Scientist: The target is a DUF4879 domain-containing protein from Bacillales: MSTFGPAPPLSFLSVYAAYSEKHPDFEYFDEFQFRSAADHGGAYMHVVTAEIGYGHLRQATMEGTRLQSIHSQHIDLTGDNIIDGWFYWWDASGFEEGQFQFQNRSTNHPWNLMSDFIFIQ

The starting minibinder is: MSYEERLERYAMRILIRGAARGEGGLEAALRRVARRARGDDDEDTVVRRLRSFLERVFSPEQLERLERRFRR

A model of the two together, with the target as the first chain:
């Protein structure tokens, strides 16, 4: 459906998954989950966020400390090679646990801000 | 958050997982959401609402592609 119009605004944003040395398989988070079910931590910890639509001011923090993105991946919901959104990997290594917060703002009208959070134990 | 908004978020989360993992059929995925989110409605009613949402968001061609991704 997308043609040559402006990039769509953010319509969905979530903390999607996490994994760490103590729990190396992805723990996928459910809707309205406020705390990880698995115990995390160790030499590395990575948190994955998902967003649908186009944003430009994404920010992730762990216990208020700003994190760096270390990887990203396109989301193509229908397989038509039109990018609908992105996964982002955030490097939370050095934390054994904490409140992870994520936000982003749409690049276009209506410039909405979306956010999500989870406590990773 | 309204009931309809919650259903739409569940649906989107399923679509994102399906795009990333390709699990089961779309119908089965929608029924899982319906059982978790139904409130006072019966399961078939909730599934119908979720499909109506998808039909508002996606063209018929996109829906066909989406169904194929879930089948893998």
């Amino acid at each position: 459906m997308s043609t040559f119009g402006p990039a769509p605004p953010l319509s969905f944003l979530s903390v999607y998954a996490a994994y760490s040395e103590k729990h190396p398989d992805f723990e996928y988070f459910d809707e309205f989950q406020f705390r990880s079910a698995a115990d995390h931590g160790g030499a590395y910890m990575h948190v994955v966020t998902a967003e649908i639509g186009y944003g430009h001011l994404r920010q992730a923090t762990m216990e208020g400390t700003r994190l760096q993105s270390i990887h990203s991946q396109h989301i193509d919901l229908t397989g038509d090679n039109i990018i609908d959104g992105w996964f982002y990997w955030w490097d939370a290594s050095g934390f054994e646990e904490g409140q992870f917060q994520f936000q982003n703002r749409s690049t276009n009208h209506p410039w909405n801000l979306m956010s999500d959070f989870i406590f990773i134990q | 958050m309204s009931y309809e908004e919650r259903l739409e978020r569940y649906a989107m989360r399923i679509l994102i997982r399906g795009a990333a993992r390709g699990e089961g059929g779309l119908e089965a995925a929608l029924r899982r959401v319906a059982r978790r989110a139904r409130g006072d409605d019966d399961e078939d009613t909730v599934v119908r609402r979720l499909r109506s949402f998808l039909e508002r968001v996606f063209s018929p061609e996109q829906l066909e592609r989406l169904e194929r991704r879930f089948r893998r």

Where do they meet?

Colleague: Binder helix 1 lays M12 and I16 on a hydrophobic strand surface that includes target F12 and I52, while its R9 and R13 pair with target E31. Helix 4 meets the target loop around T78. All structures and outcomes here are computed, not measured.

Scientist: Each trial alters the best design so far, the template. Does E8Q+I14M+Q62E hold the target more tightly?

Colleague: Yes, by prediction, and it becomes the template. In helix 4, E62 rests against target T78, which the glutamine only grazed, though it sits near the like charge of target D80. Binder A19 loses its packing with target L77, and positions 8 and 14 make no lasting contact. The contacts don't clearly explain the gain.

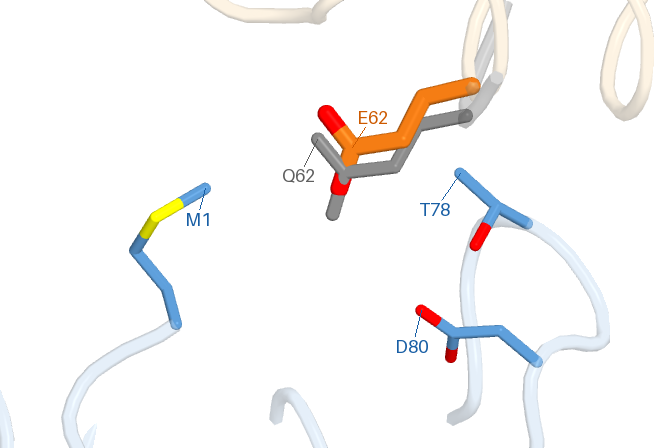
Q62E is shown with the old side chain gray, the new one orange, and target M1, T78 and D80 blue. These views use one predicted model apiece and draw its polar contacts as dashes; the description keeps to bonds found in a majority of the models.

Scientist: Does R9L+L15D+R69H weaken or strengthen binding?

Colleague: It weakens predicted binding greatly, leaving no reliable pose. Leucine cannot reproduce R9's salt bridge to target E31 or its hydrogen bond to the target L13 backbone. Histidine may fall short of the target D76 and L77 backbone that R69 bonds to, and aspartate puts a charge near L77. Any of these could be responsible.

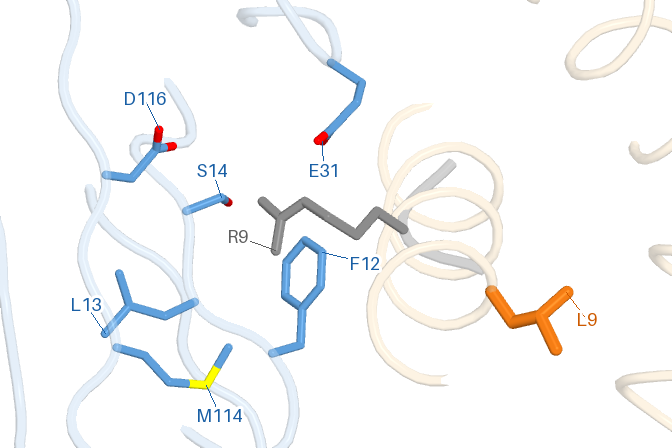
R9L is overlaid on the earlier pose, with target F12, L13, S14, E31, M114 and D116.

Scientist: True or false: F58M strengthens binding.

Colleague: False; modelled binding gets weaker. F58, in a binder loop, leans on target T78, whereas methionine only brushes T78 and L77. The broad ring probably fills that space better.

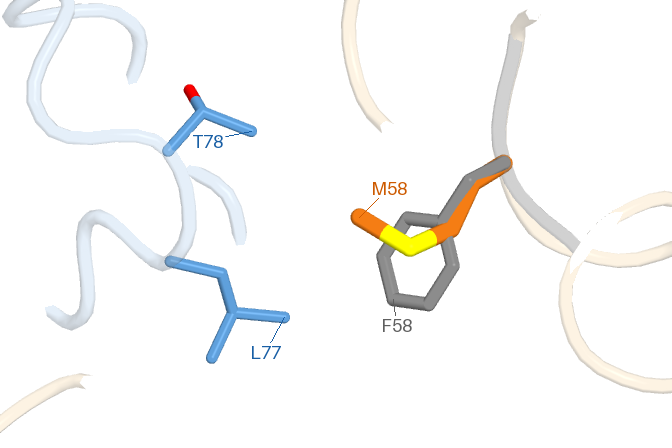
F58M is shown near target L77 and T78, with the old binder laid onto the new pose.

Scientist: Might R17L make this a weaker binder?

Colleague: Yes, far weaker in the prediction. R17 in helix 1 lies against target Y28, and with leucine the binder cannot be placed with confidence. This spot may prefer a side chain with a polar group.

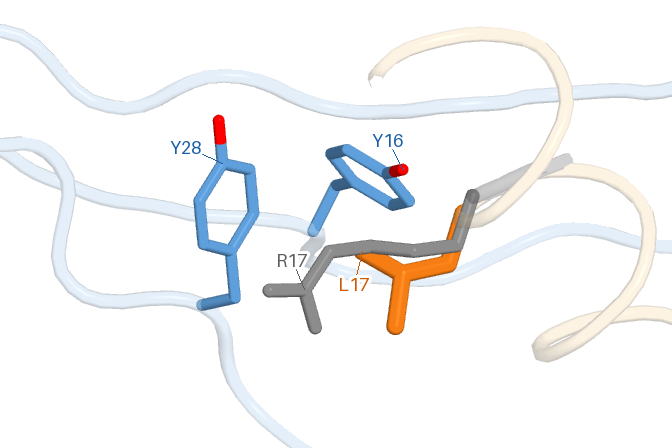
R17L is shown with target Y16 and Y28.

Scientist: Is M1Q+R13L+F58S a worse binder than the template?

Colleague: Yes, it is expected to bind much worse, and its pose is uncertain. Binder R13 forms a salt bridge with target E31 and a hydrogen bond to the target F29 backbone, neither possible for leucine. But the other changes remove side chains touching target F32 and T78, so the cause isn't isolated.

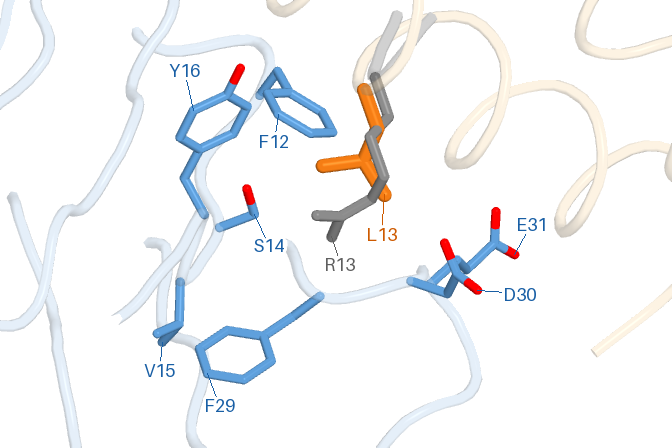
R13L is shown with target F12, S14, V15, Y16, F29, D30 and E31.

Scientist: With R6K+Y10D+A20M, is binding tightened or loosened?

Colleague: Loosened sharply, as computed, with no dependable pose. In helix 1, R6 touches target F32, and Y10 touches target E31 and F32. Aspartate gives up the ring and might repel E31, while methionine adds bulk at position 20, which has no stable contact.

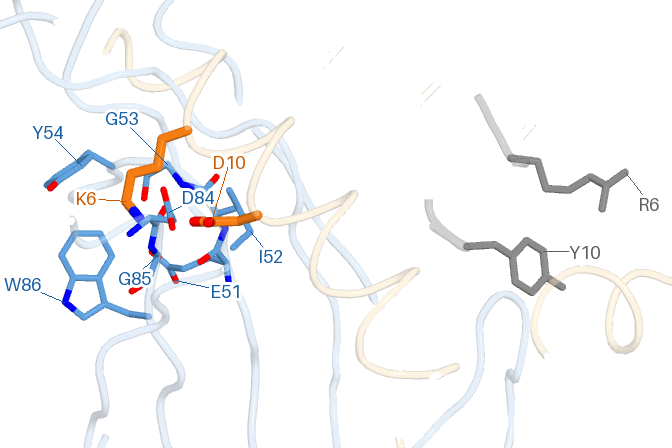
Y10D and R6K are overlaid on the earlier pose, with target E51, I52, G53, Y54, D84, G85 and W86.

Scientist: Does the L15Y variant hold on more tightly?

Colleague: Seemingly not; its predicted grip loosens drastically. L15 in helix 1 only skims target L77, yet tyrosine leaves no convincing pose. So slight a contact explains little, though the ring may crowd the interface or the binder's own fold.

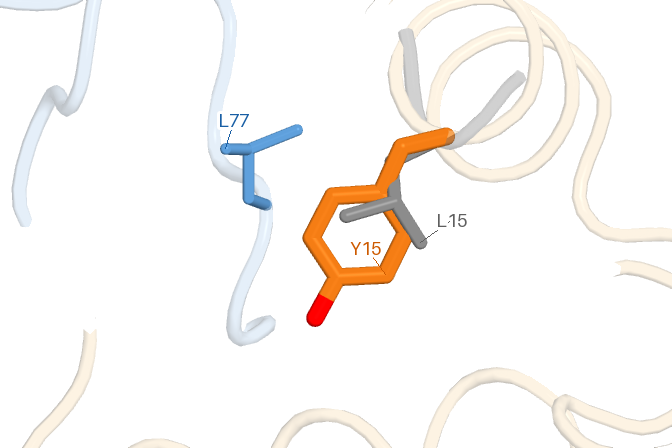
L15Y is shown with target L77.

Scientist: Does R65Q weaken or strengthen binding?

Colleague: Neither; computed binding is steady, and the template stays. R65 in helix 4 touches target T78 and D80 and hydrogen-bonds to the target G79 backbone. Glutamine bonds to T78 instead, apparently an even trade.

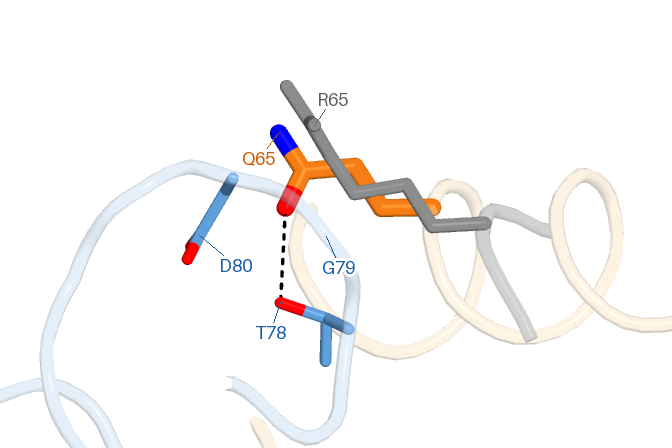
R65Q is shown with target T78, G79 and D80.

Scientist: True or false: R13K+A19R+L66F strengthens binding.

Colleague: False; predicted binding gets far weaker, without a trustworthy pose. Lysine keeps R13's charge but lacks the forked head that may let it engage target F29 and E31 together. The other changes add bulk beside target L77 and T78, so crowding is also plausible.

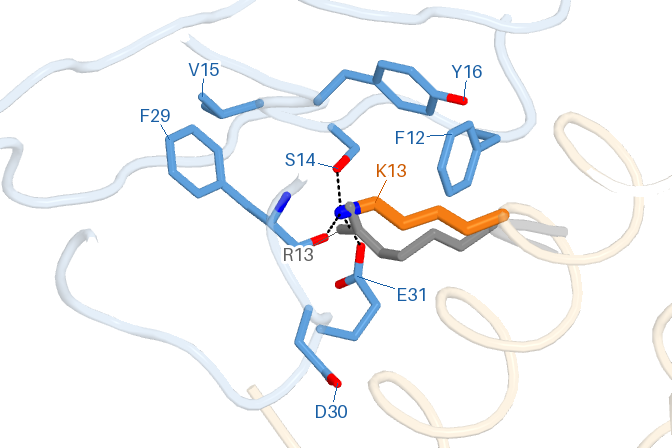
R13K is shown with target F12, S14, V15, Y16, F29, D30 and E31.

Scientist: Could you tell me whether M12I+R17I+L66F makes a weaker binder?

Colleague: Yes, much weaker as modelled, with its placement unresolved. Binder M12 reaches target F12, I52 and L77, which the shorter, branched isoleucine may not manage. The other changes alter contacts with target Y28 and T78, and position 17 again turns hydrophobic, so there are several suspects.

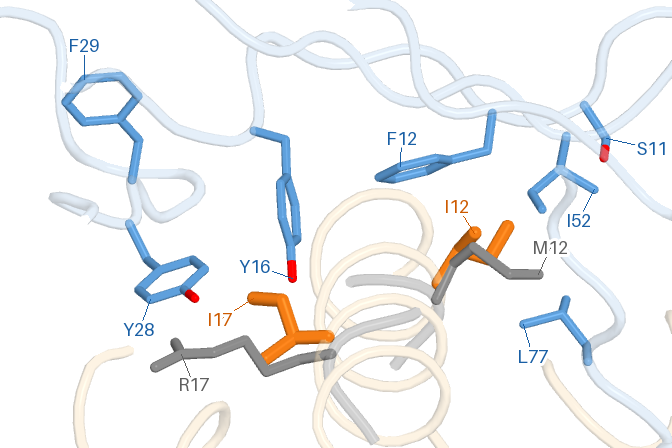
M12I and R17I are shown with target S11, F12, Y16, Y28, F29, I52 and L77.

Scientist: Is the binder worse after V57L?

Colleague: No, it is predicted to bind better, and L57 joins the template. Neither side chain at this helix 3 position keeps contact with the target, and binder E62 loses its packing on target T78. Better internal packing is possible, but the contacts don't account for the gain.

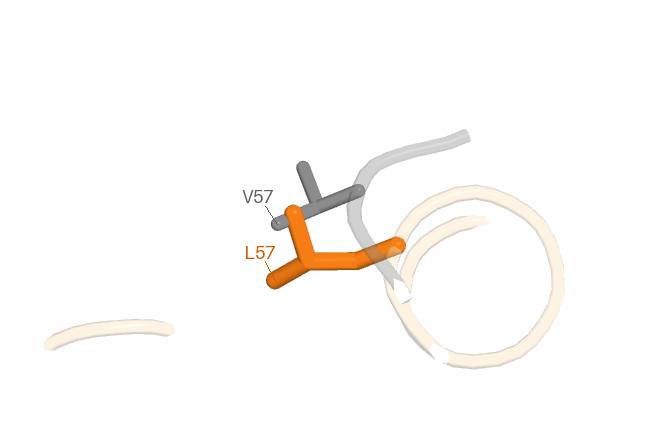
V57L is shown, with no target residue close enough to draw.

Scientist: With R9Y, is binding tightened or loosened?

Colleague: Loosened a great deal, by the look of the prediction. Tyrosine still touches target F12 and E31, but loses the salt bridge and the bond to the target L13 backbone. Binder R13 gains contacts with target F12 and S14 but loses its own bridge to E31, while binder Y10 and R17 slip off target F32 and Y28. Packing alone seems insufficient at position 9.

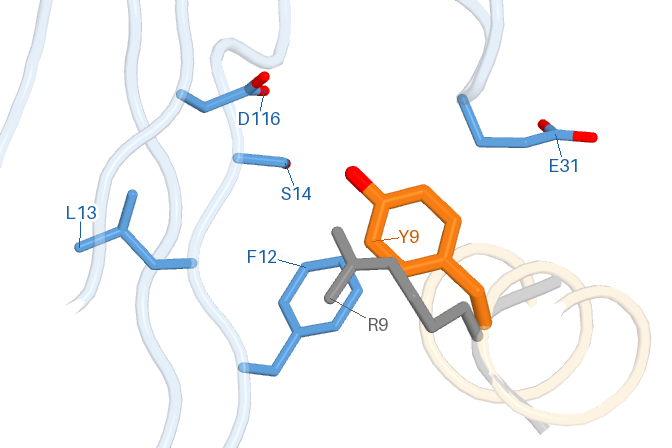
R9Y is shown with target F12, L13, S14, E31 and D116.

Scientist: Does the L66I variant grip more tightly?

Colleague: Seemingly yes, as computed, so the template takes I66. Leucine at this helix 4 position now only grazes target L77 and T78. Isoleucine settles against T78, and binder E62 regains its contact there. Branching nearer the backbone may suit this loop.

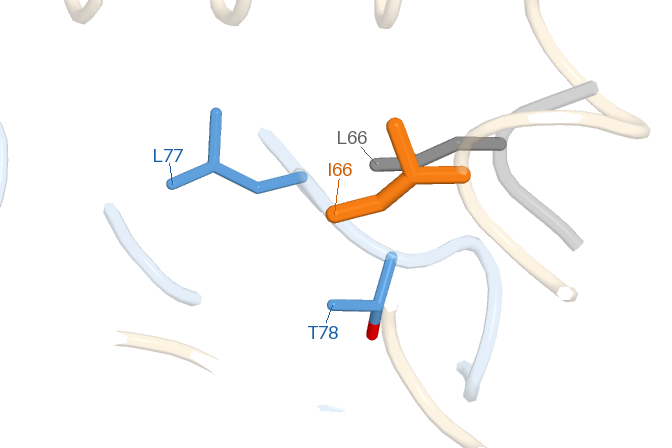
L66I is shown with target L77 and T78.

Scientist: Does D42S weaken or strengthen binding?

Colleague: Neither; predicted binding holds steady, and the template keeps D42. That fits a binder loop position where neither residue engages the target.

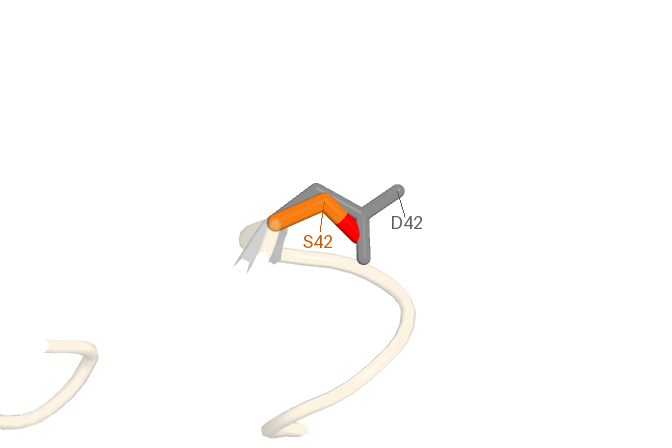
D42S is shown, with no target residue close enough to draw.

Scientist: True or false: R17T+D42S+F53Y strengthens binding.

Colleague: True, modelled binding improves, and all three enter the template. Threonine trades R17's packing on target Y28 for a hydrogen bond to target Y16, which leucine and isoleucine could not offer. Binder R9 gains contact with target F32, M12 with target L77, and R13 bonds to target S14. Positions 42 and 53 make no lasting target contact. T17 is a tempting explanation, but Y53 could act indirectly from helix 3.

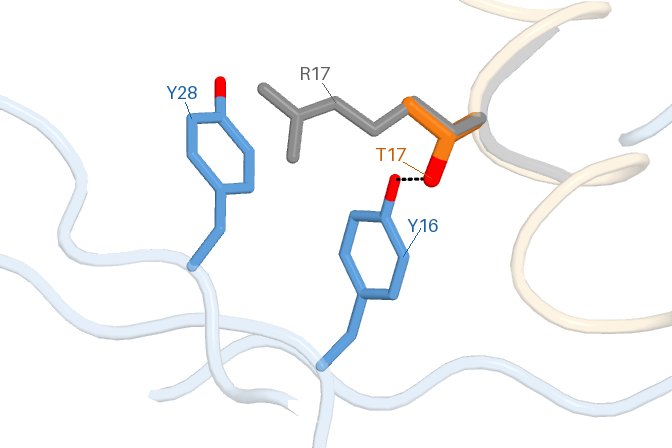
R17T is shown with target Y16 and Y28.

Scientist: I wonder whether R69F makes this a weaker binder.

Colleague: Yes, far weaker by prediction. R69 in helix 4 hydrogen-bonds to the target D76 backbone and lies along target T78 and G79. Phenylalanine keeps only the G79 contact, and binder M12 and A19 lose their packing on target L77. The arginine probably helps hold that loop against the binder.

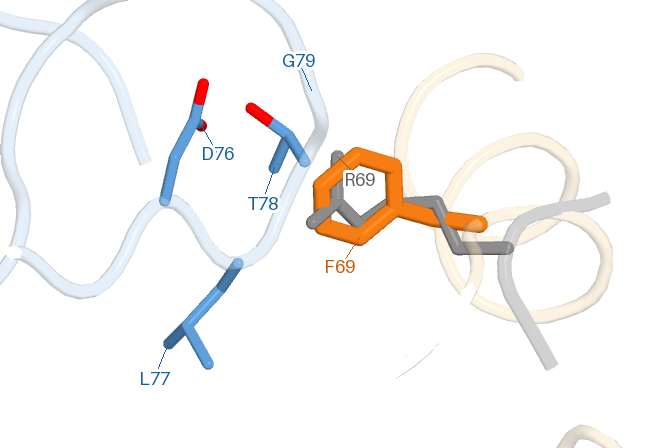
R69F is shown with target D76, L77, T78 and G79.

Scientist: Is I16L+A37V+S42D worse than the template?

Colleague: Yes, it is expected to bind much worse. Binder I16 nestles among target F12, Y16, A50, I52 and F87. Leucine reaches target I75 but loses Y16, A50 and F87. Binder T17's hydrogen bond and the packing of M12 and A19 on target L77 also go, despite new contacts elsewhere, including a bridge from R9 to target D116. Positions 37 and 42 don't engage the target, so leucine's shape is the likeliest cause, though not isolated.

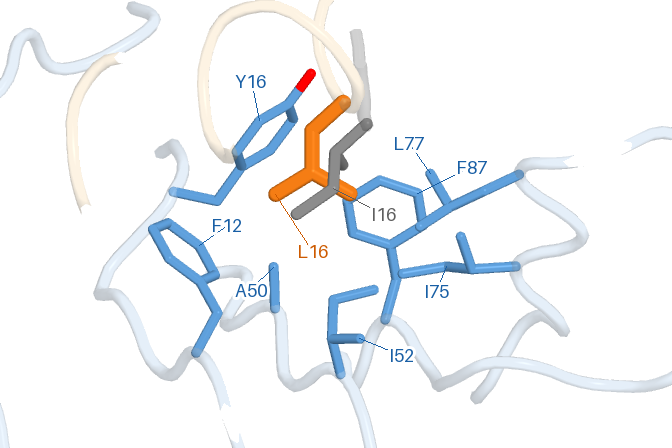
I16L is shown with target F12, Y16, A50, I52, I75, L77 and F87.

Scientist: With R9Y+M12F+L15M, is binding tightened or loosened?

Colleague: Loosened severely in the prediction, with no credible pose. R9Y is very damaging alone, so losing its polar bonds may be enough. The effects of a ring replacing binder M12 against target F12, and of methionine near target L77, can't be separated out.

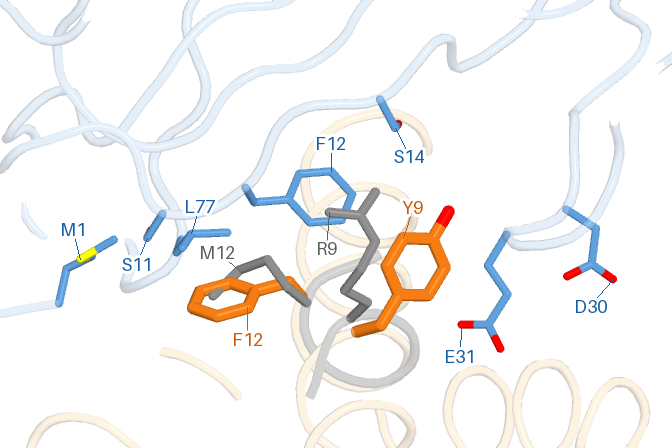
R9Y and M12F are shown with target M1, S11, F12, S14, D30, E31 and L77.

Scientist: Which design comes out best?

Colleague: The one carrying E8Q+I14M+R17T+D42S+F53Y+V57L+Q62E+L66I, predicted to bind far better than the start, with a confidently modelled interface: MSYEERLQRYAMRMLITGAARGEGGLEAALRRVARRARGDDSEDTVVRRLRSYLERLFSPEELERIERRFRR

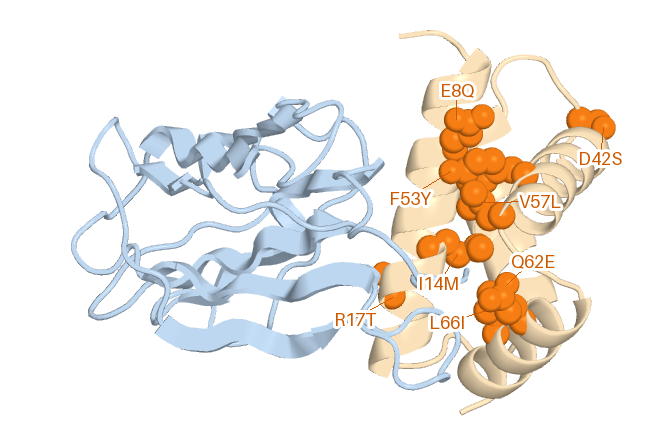
The final complex is shown with the target pale blue, the binder pale orange, and side chains that differ from the start as orange spheres.

Scientist: So what does this target want from a binder?

Colleague: On helix 1, the predictions favor closely fitting hydrophobic side chains, M12 and I16, over the target's strands, and arginines at 9 and 13 that bond to both target E31 and nearby backbone. The evidence for 12, 13 and 16 comes only from combined changes. Position 17 seems to want a polar group near target Y16 and Y28.

At the target's T78 loop, they favor binder F58's ring, I66's branched shape and R69's backbone bond, while position 65 tolerates glutamine. Away from the target, leucine is preferred to valine at 57. They argue against replacing R9 or R69 with aromatic rings, making 17 purely hydrophobic, or putting tyrosine at 15.